# Changing a nanobody against a single domain-containing protein

The target is a single domain-containing protein from the obscura group.

Target sequence: MGFTPETEVSLNNYAHTAYPGRCVLDMEPSLVTLELGQGINLPNIPCVVLYCIGDGYGALHKCDHSKPPQSCRYGDFQKLDAAFPDCCQRKIICD

Starting nanobody, numbered sequentially along its chain: QVQLQESGGGLVQPGGSLRLSCAASGTLARYGVMGWYRQAPGKERELVASIYGIDRTAYAESVEGRFTISRDNVKNTLYLQMNSLKPEDTAMYYCRDLVFDSWGQGTQVTVSS

Modelled complex:
Amino acid sequence: MGFTPETEVSLNNYAHTAYPGRCVLDMEPSLVTLELGQGINLPNIPCVVLYCIGDGYGALHKCDHSKPPQSCRYGDFQKLDAAFPDCCQRKIICD
Amino acid sequence: QVQLQESGGGLVQPGGSLRLSCAASGTLARYGVMGWYRQAPGKERELVASIYGIDRTAYAESVEGRFTISRDNVKNTLYLQMNSLKPEDTAMYYCRDLVFDSWGQGTQVTVSS
């Protein structure tokens, strides 16, 4: 039985002086750059998407796992290969 | 090519609300990136809210939960609904279209008792 948590968005600074106007992520062994309006699934964090929204600002979209239903807790992710936000879906363990 | 004009600023008491409008003289890009920025005296201009893609929005932490950005494609107008206003929100507010790199001239918001 699945439950889809709410999502959240935060603004972060991804500016880099070598790549003006782009968002830059250090994803060893190489840098990834994003242009205005581009998005990327982060490879090392499941179900997180970053969109570049100008001047080095990035909008980071995440699942909000802090609010399970009352008297319940989240279990395993159920749709990790799905596109955000559907990949946020979790099992619910209620006692 | 887009020309932008803000309106809706003014003097308001703490806890009050204002709705800013940004009228465009051309067709706004449906999936384009637009934003509201603000600049308080002696401070750098900062991003307050952005709208990108069809319905994606992002907010600076200082305004999240209080401000709402929206876009009306029929009227070619960008909005900023500002609720629970604080003195710290006092600034000149600017509309920006990042696809055409266009700025409005700004509208003043003053929150004081």
């Amino acid at each position: 039985m699945g439950f889809t948590p709410e999502t959240e968005v935060s603004l972060n600074n991804y500016a880099h002086t070598a790549y003006p106007g782009r968002c830059v992520l250090d994803m060893e062994p190489s840098l990834v750059t994003l242009e205005l309006g581009q998005g990327i699934n982060l490879p090392n964090i499941p179900c997180v998407v970053l969109y570049c929204i100008g001047d080095g600002y990035g909008a980071l979209h995440k699942c909000d796992h802090s609010k399970p239903p009352q008297s319940c807790r989240y279990g395993d992710f159920q749709k990790l290969d799905a596109a955000f936000p559907d990949c946020c879906q979790r099992k619910i363990i209620c006692d | 090519q887009v020309q932008l004009q803000e309106s809706g600023g003014g003097l308001v008491q703490p806890g009050g609300s204002l709705r800013l409008s940004c009228a465009a003289s051309g067709t706004l890009a449906r999936y384009g990136v637009m934003g509201w920025y603000r600049q308080a005296p002696g401070k750098e201009r900062e991003l307050v809210a952005s709208i990108y893609g069809i319905d994606r929005t992002a907010y600076a932490e200082s305004v999240e939960g209080r401000f709402t950005i929206s876009r009306d494609n029929v009227k070619n107008t960008l909005y900023l609904q500002m609720n629970s206003l604080k003195p710290e929100d006092t600034a000149m507010y600017y509309c920006r279209d990042l696809v055409f790199d266009s700025w409005g001239q700004g509208t003043q918001v003053t929150v004081s008792s």

All structures and binding effects here are predicted by computation, not measured.

## Step 1: R56M and Y59H

Q: Would R56M with Y59H be a predicted gain or loss for binding?

A: A predicted gain, and the pair becomes the baseline. In the binder's CDR2, Arg56 hydrogen-bonds to target Tyr51 and rests against Tyr51 and His61. Met56 gives up the bond, keeps the packing and reaches target Phe84, so a flexible nonpolar chain may suit this aromatic patch. Binder residue 59 only grazes target Leu11, before and after. Elsewhere, binder Ala58 gains target Val9, while binder Leu47 loses target Leu11 and Tyr57. Neither change can be credited alone.

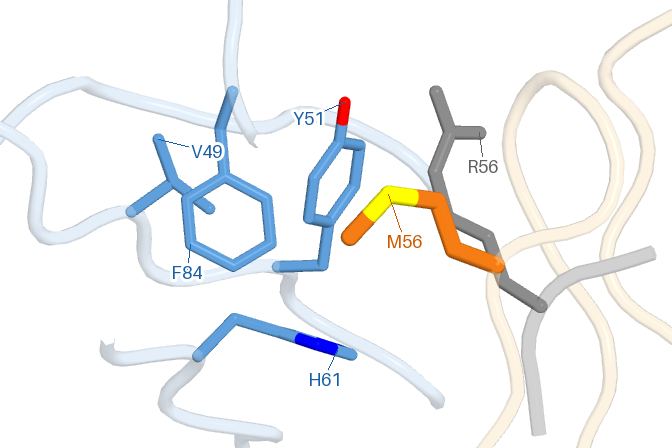
R56M, with the old side chain gray, the new one orange, and target Val49, Tyr51, His61 and Phe84 blue. Each close-up shows one of several predicted models, with close polar atoms joined by dashes; the text counts only contacts that most of the models share.

## Step 2: S50K

Q: Does predicted binding rise after S50K?

A: No, it is predicted to fall sharply. Binder Ser50, in CDR2, just brushes target Ile53. With lysine there is no reliable bound model, perhaps because a long, charged chain cannot fit beside that hydrophobic residue.

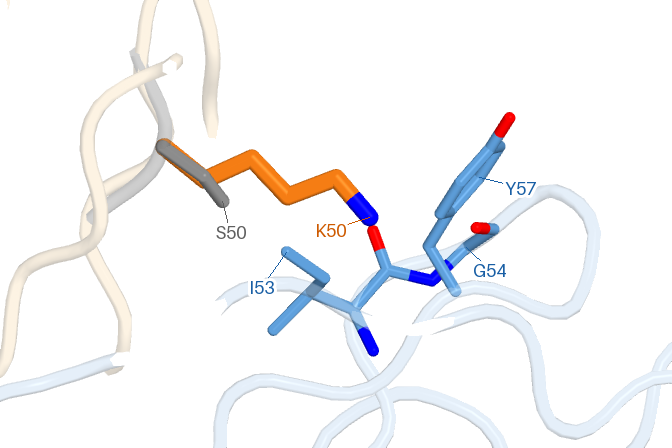
S50K overlaid on the baseline pose, near target Ile53, Gly54 and Tyr57.

## Step 3: T57D and L98W

Q: True or false: T57D with L98W alters predicted binding very little?

A: False; predicted binding deteriorates greatly, and the binder finds no dependable placement. Its CDR2 Thr57 only skims target Val9 and His61, while its CDR3 Leu98 lies against target Leu36. The added negative charge, the bulky ring or both could be responsible.

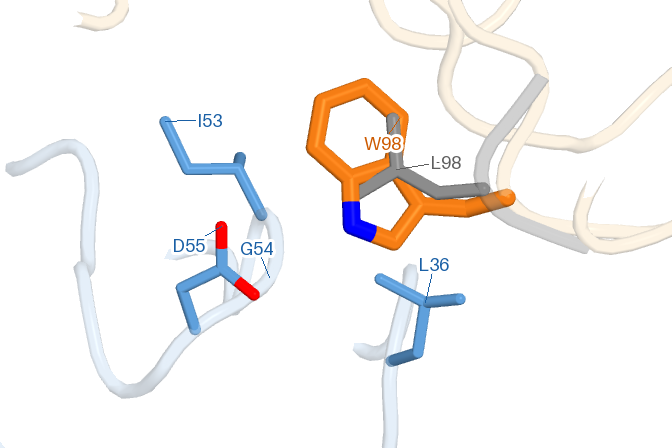
L98W overlaid on the baseline pose, near target Leu36, Ile53, Gly54 and Asp55.

## Step 4: V33R and L98Y

Q: If V33R and L98Y were made, would modelled binding suffer?

A: Yes, it would be expected to suffer badly. Binder Val33, in CDR1, nestles against target Leu36 and Ile53, and binder Leu98 shares Leu36. No convincing complex emerges, possibly because two larger, more polar residues crowd this hydrophobic spot.

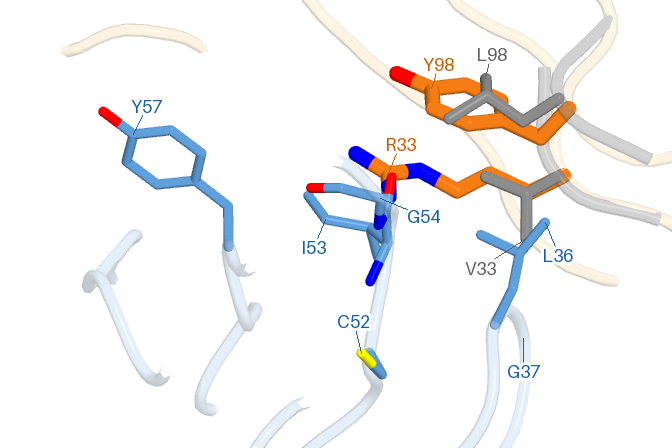
V33R and L98Y overlaid on the baseline pose, near target Leu36, Gly37, Ile53 and Gly54.

## Step 5: H59Y and L98S

Q: If H59Y and L98S were the only differences from the baseline, would predicted binding remain the same?

A: Yes, it is predicted to stay about the same, and the baseline is kept. Binder residue 59 still grazes target Leu11, and Ser98 meets target Leu36 as leucine does, suggesting that position 98 needs little bulk. In the binder's framework, Tyr37 gains a hydrogen bond and packing with target Asp55, and Leu47 regains target Leu11. Binder Met56 loses target Phe84.

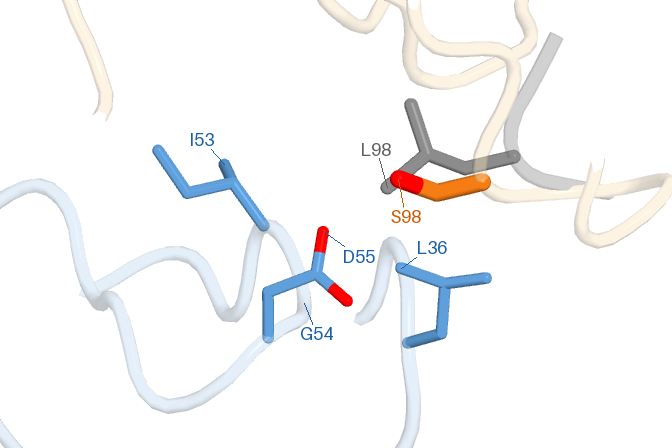
L98S beside target Leu36, Ile53, Gly54 and Asp55.

## Step 6: L98P

Q: Is L98P a gain or a loss for computed binding?

A: A computed gain, which is carried forward. Binder Pro98 keeps leucine's contact with target Leu36 and adds Gly54. Its compact ring may fit against the glycine while stiffening CDR3. Binder Tyr37 now hydrogen-bonds to target Asp55 and leans on both Asp55 and Tyr57, while binder Met56 loses target Phe84. That hydrogen bond also appears in step 5, so it probably does not explain the gain alone.

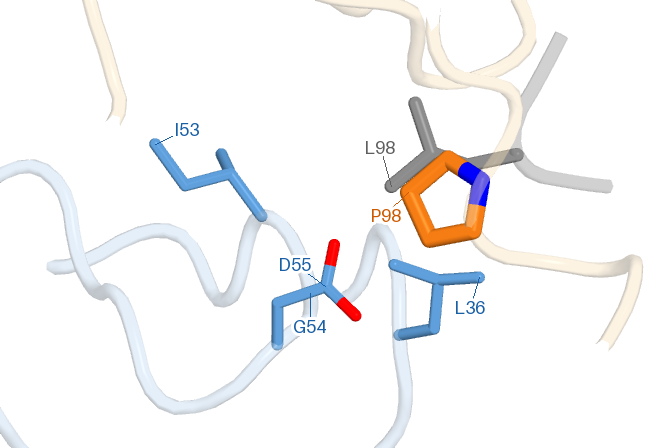
L98P beside target Leu36, Ile53, Gly54 and Asp55.

## Step 7: R96Q

Q: Is binding expected to rise after R96Q?

A: No, it is expected to fall steeply. Binder Arg96, in CDR3, forms a salt bridge with target Asp55, which the shorter, neutral glutamine hardly reaches. Target Tyr57 also loses its packing with binder Tyr37 and its backbone hydrogen bond with binder Leu47, and binder Pro98 leaves target Gly54. The charge pair seems to anchor its surroundings.

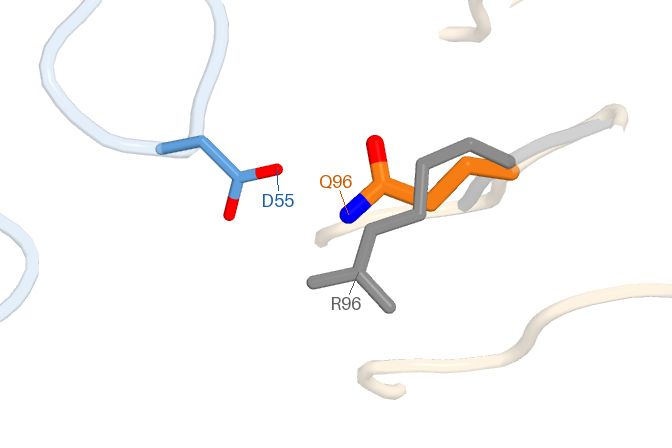
R96Q beside target Asp55.

## Step 8: S50Q and R96S

Q: True or false: S50Q with R96S has little effect on modelled binding?

A: False; modelled binding deteriorates severely, with no trustworthy bound arrangement. Serine at binder position 96 cannot form the salt bridge to target Asp55, and Gln50 adds bulk where serine lightly touches target Ile53. Either might be enough.

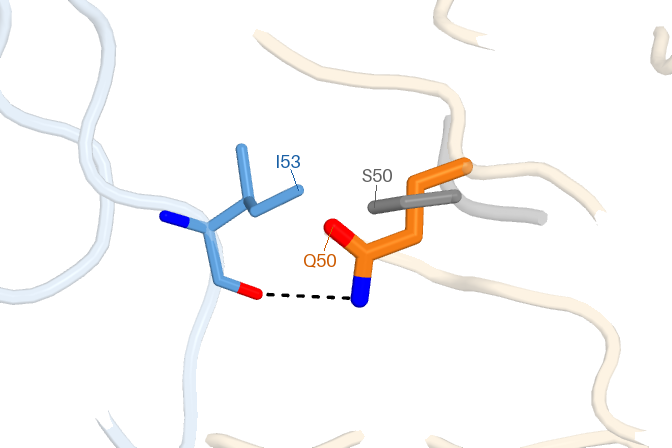
S50Q beside target Ile53.

## Step 9: S50L

Q: Would predicted binding suffer with S50L?

A: Yes, the predicted loss is large. Leucine at binder position 50 looks like a chemical match for target Ile53, yet no credible complex results. Since both leucine and lysine fare poorly, size is a likelier problem than charge.

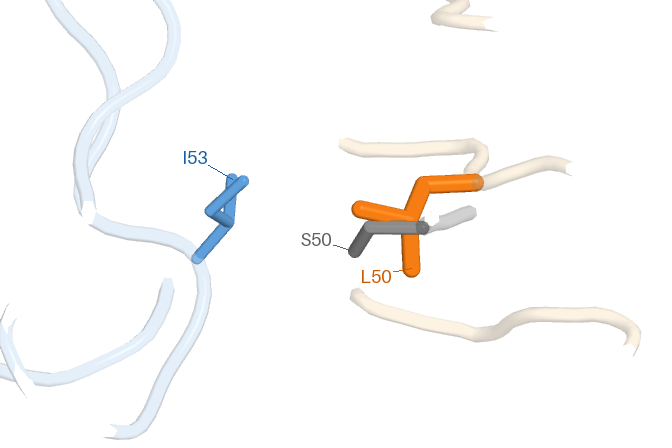
S50L beside target Ile53.

## Step 10: M56Y

Q: With M56Y as the only difference, would computed binding remain the same?

A: No, computed binding would decrease greatly. Binder Met56 rests on target Tyr51 in this baseline, and Tyr56 touches both Tyr51 and His61. The contacts do not explain the loss, although a rigid ring may adapt less well than a flexible chain.

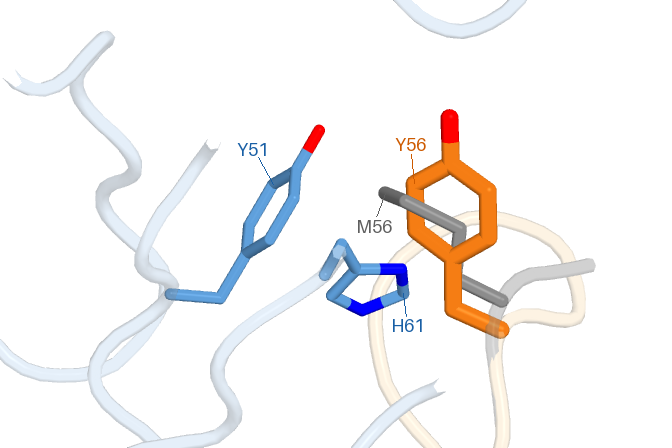
M56Y beside target Tyr51 and His61.

## Step 11: S50H

Q: Would S50H be a gain or a loss for predicted binding?

A: A large predicted loss. Histidine replaces the light contact between binder Ser50 and target Ile53, and the binding mode becomes uncertain. This again suggests there is little room here.

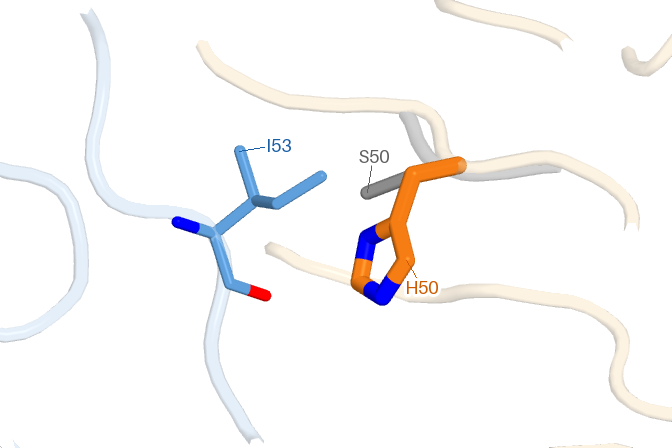
S50H beside target Ile53.

## Step 12: Y52W and M56A

Q: Does modelled binding rise after Y52W and M56A?

A: No, modelled binding falls a long way, leaving no reliable pose. Binder Tyr52, in CDR2, lies against target Tyr51, Ile53, Ala59 and His61, and hydrogen-bonds to His61. Tryptophan is larger and lacks the hydroxyl, while Ala56 removes most of the chain that meets target Tyr51. Their effects cannot be separated.

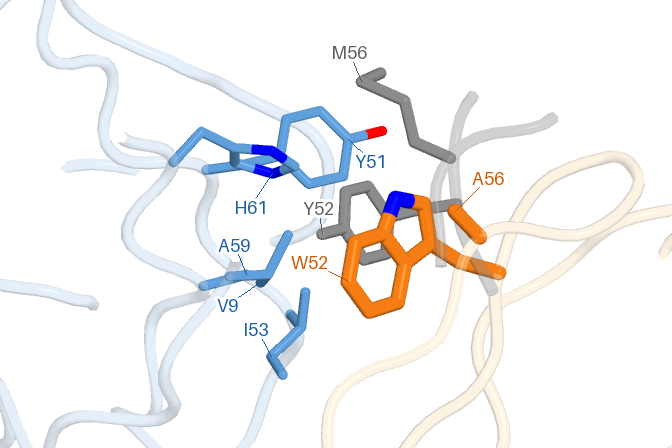
Y52W and M56A near target Val9, Tyr51, Ile53, Ala59 and His61.

## Step 13: V33W and Y52M

Q: True or false: V33W with Y52M leaves predicted binding nearly unchanged?

A: False; predicted binding deteriorates drastically, and the complex cannot be modelled with confidence. Binder Trp33 may overfill valine's place against target Leu36 and Ile53. Binder Met52 also lacks the ring and hydroxyl that tyrosine presents to target His61.

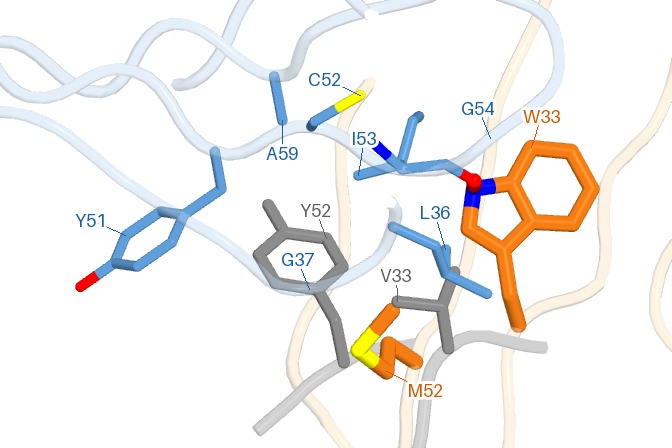
V33W and Y52M near target Leu36, Tyr51, Ile53 and Ala59.

## Step 14: A58V and V99Y

Q: If A58V and V99Y were made, would predicted binding suffer?

A: No, it is actually predicted to improve, and both changes join the baseline. In the binder's CDR2, Val58 keeps alanine's contacts with target Val9 and Leu11 and adds Ser10 and Ala59. In its CDR3, Tyr99 settles against target Leu36, which valine only brushes. Binder Leu47 also gains target Ile53. Fuller hydrophobic packing plausibly helps, though each change's share is unknown.

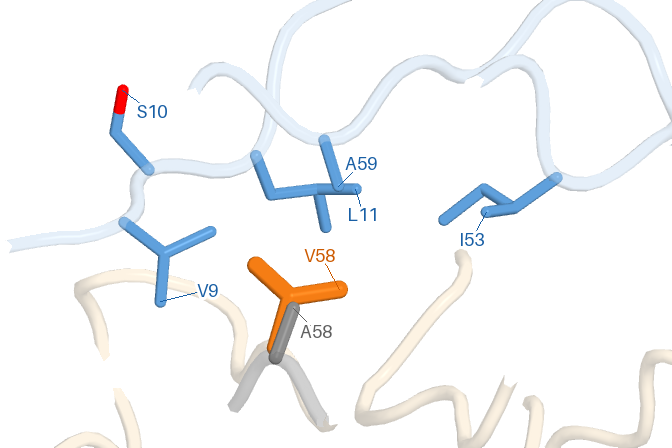
A58V beside target Val9, Ser10, Leu11, Ile53 and Ala59.

## Step 15: Y52F and V58K

Q: If only Y52F and V58K differed from the baseline, would predicted binding stay the same?

A: No, it would be expected to decrease sharply, with no dependable pose. Binder Phe52 lacks the hydroxyl for bonding to target His61, and binder Lys58 brings a charge to the hydrophobic patch of target Val9, Leu11 and Ala59. Either could cause the drop.

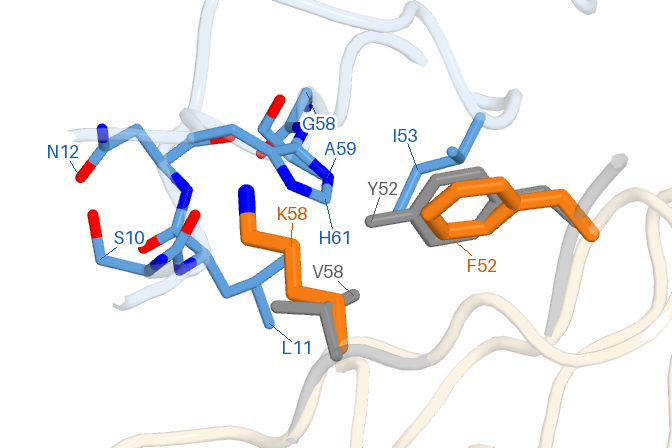
Y52F and V58K overlaid on the baseline pose, near target Ser10, Leu11, Ala59 and His61.

## Step 16: V33I and T57Y

Q: Are V33I and T57Y together a predicted gain or loss?

A: Neither one; predicted binding is about level, and the baseline stays. Binder Ile33 meets target Leu36 and Ile53 just as valine does. Binder residue 57 only skims target Val9 as either threonine or tyrosine, so the added ring seems to find little to grip.

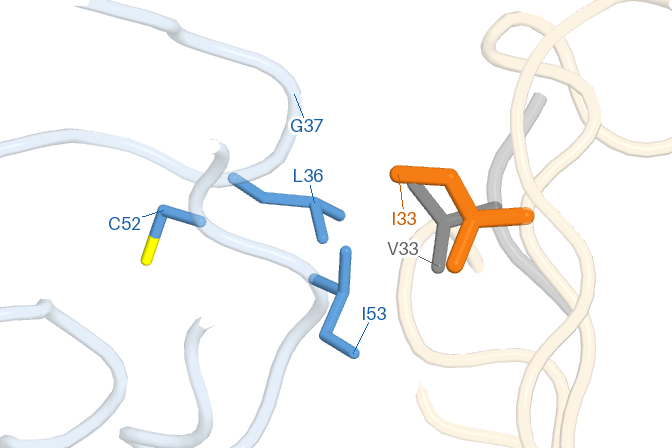
V33I beside target Leu36, Gly37, Cys52 and Ile53.

## The final design

The best design comes from step 14 and carries R56M, A58V, Y59H, L98P and V99Y. It is predicted to bind far better than the starting nanobody, with a confidently modelled interface.

Final sequence: QVQLQESGGGLVQPGGSLRLSCAASGTLARYGVMGWYRQAPGKERELVASIYGIDMTVHAESVEGRFTISRDNVKNTLYLQMNSLKPEDTAMYYCRDPYFDSWGQGTQVTVSS

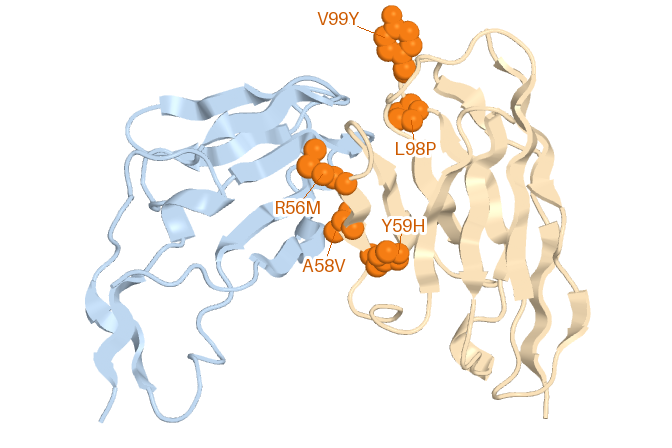
The final complex, with the target pale blue, the binder pale orange and the side chains that differ from the start as orange spheres.

## What this target wants from a binder

The predictions favor a positive charge facing target Asp55, supplied by binder Arg96, with binder Tyr37 hydrogen-bonding alongside. They also favor nonpolar cover for target Leu36 and Ile53: valine or isoleucine at binder position 33, a compact proline at 98 and, on paired evidence, tyrosine at 99. Binder Leu47 adds packing and a backbone hydrogen bond to target Tyr57.

On the target's strands, the models favor binder Tyr52 bonded to His61, a flexible Met56 against Tyr51, and a modest hydrophobic Val58 over Val9 and Leu11. Binder positions 57 and 59 make little contact.

The clearest things to avoid, by these predictions, are enlarging binder Ser50, removing Arg96 and placing tyrosine at 56. Replacing binder Tyr52, putting large residues at 33 or 98, and adding charge at 57 or 58 also look unfavorable, though these are tested only in pairs.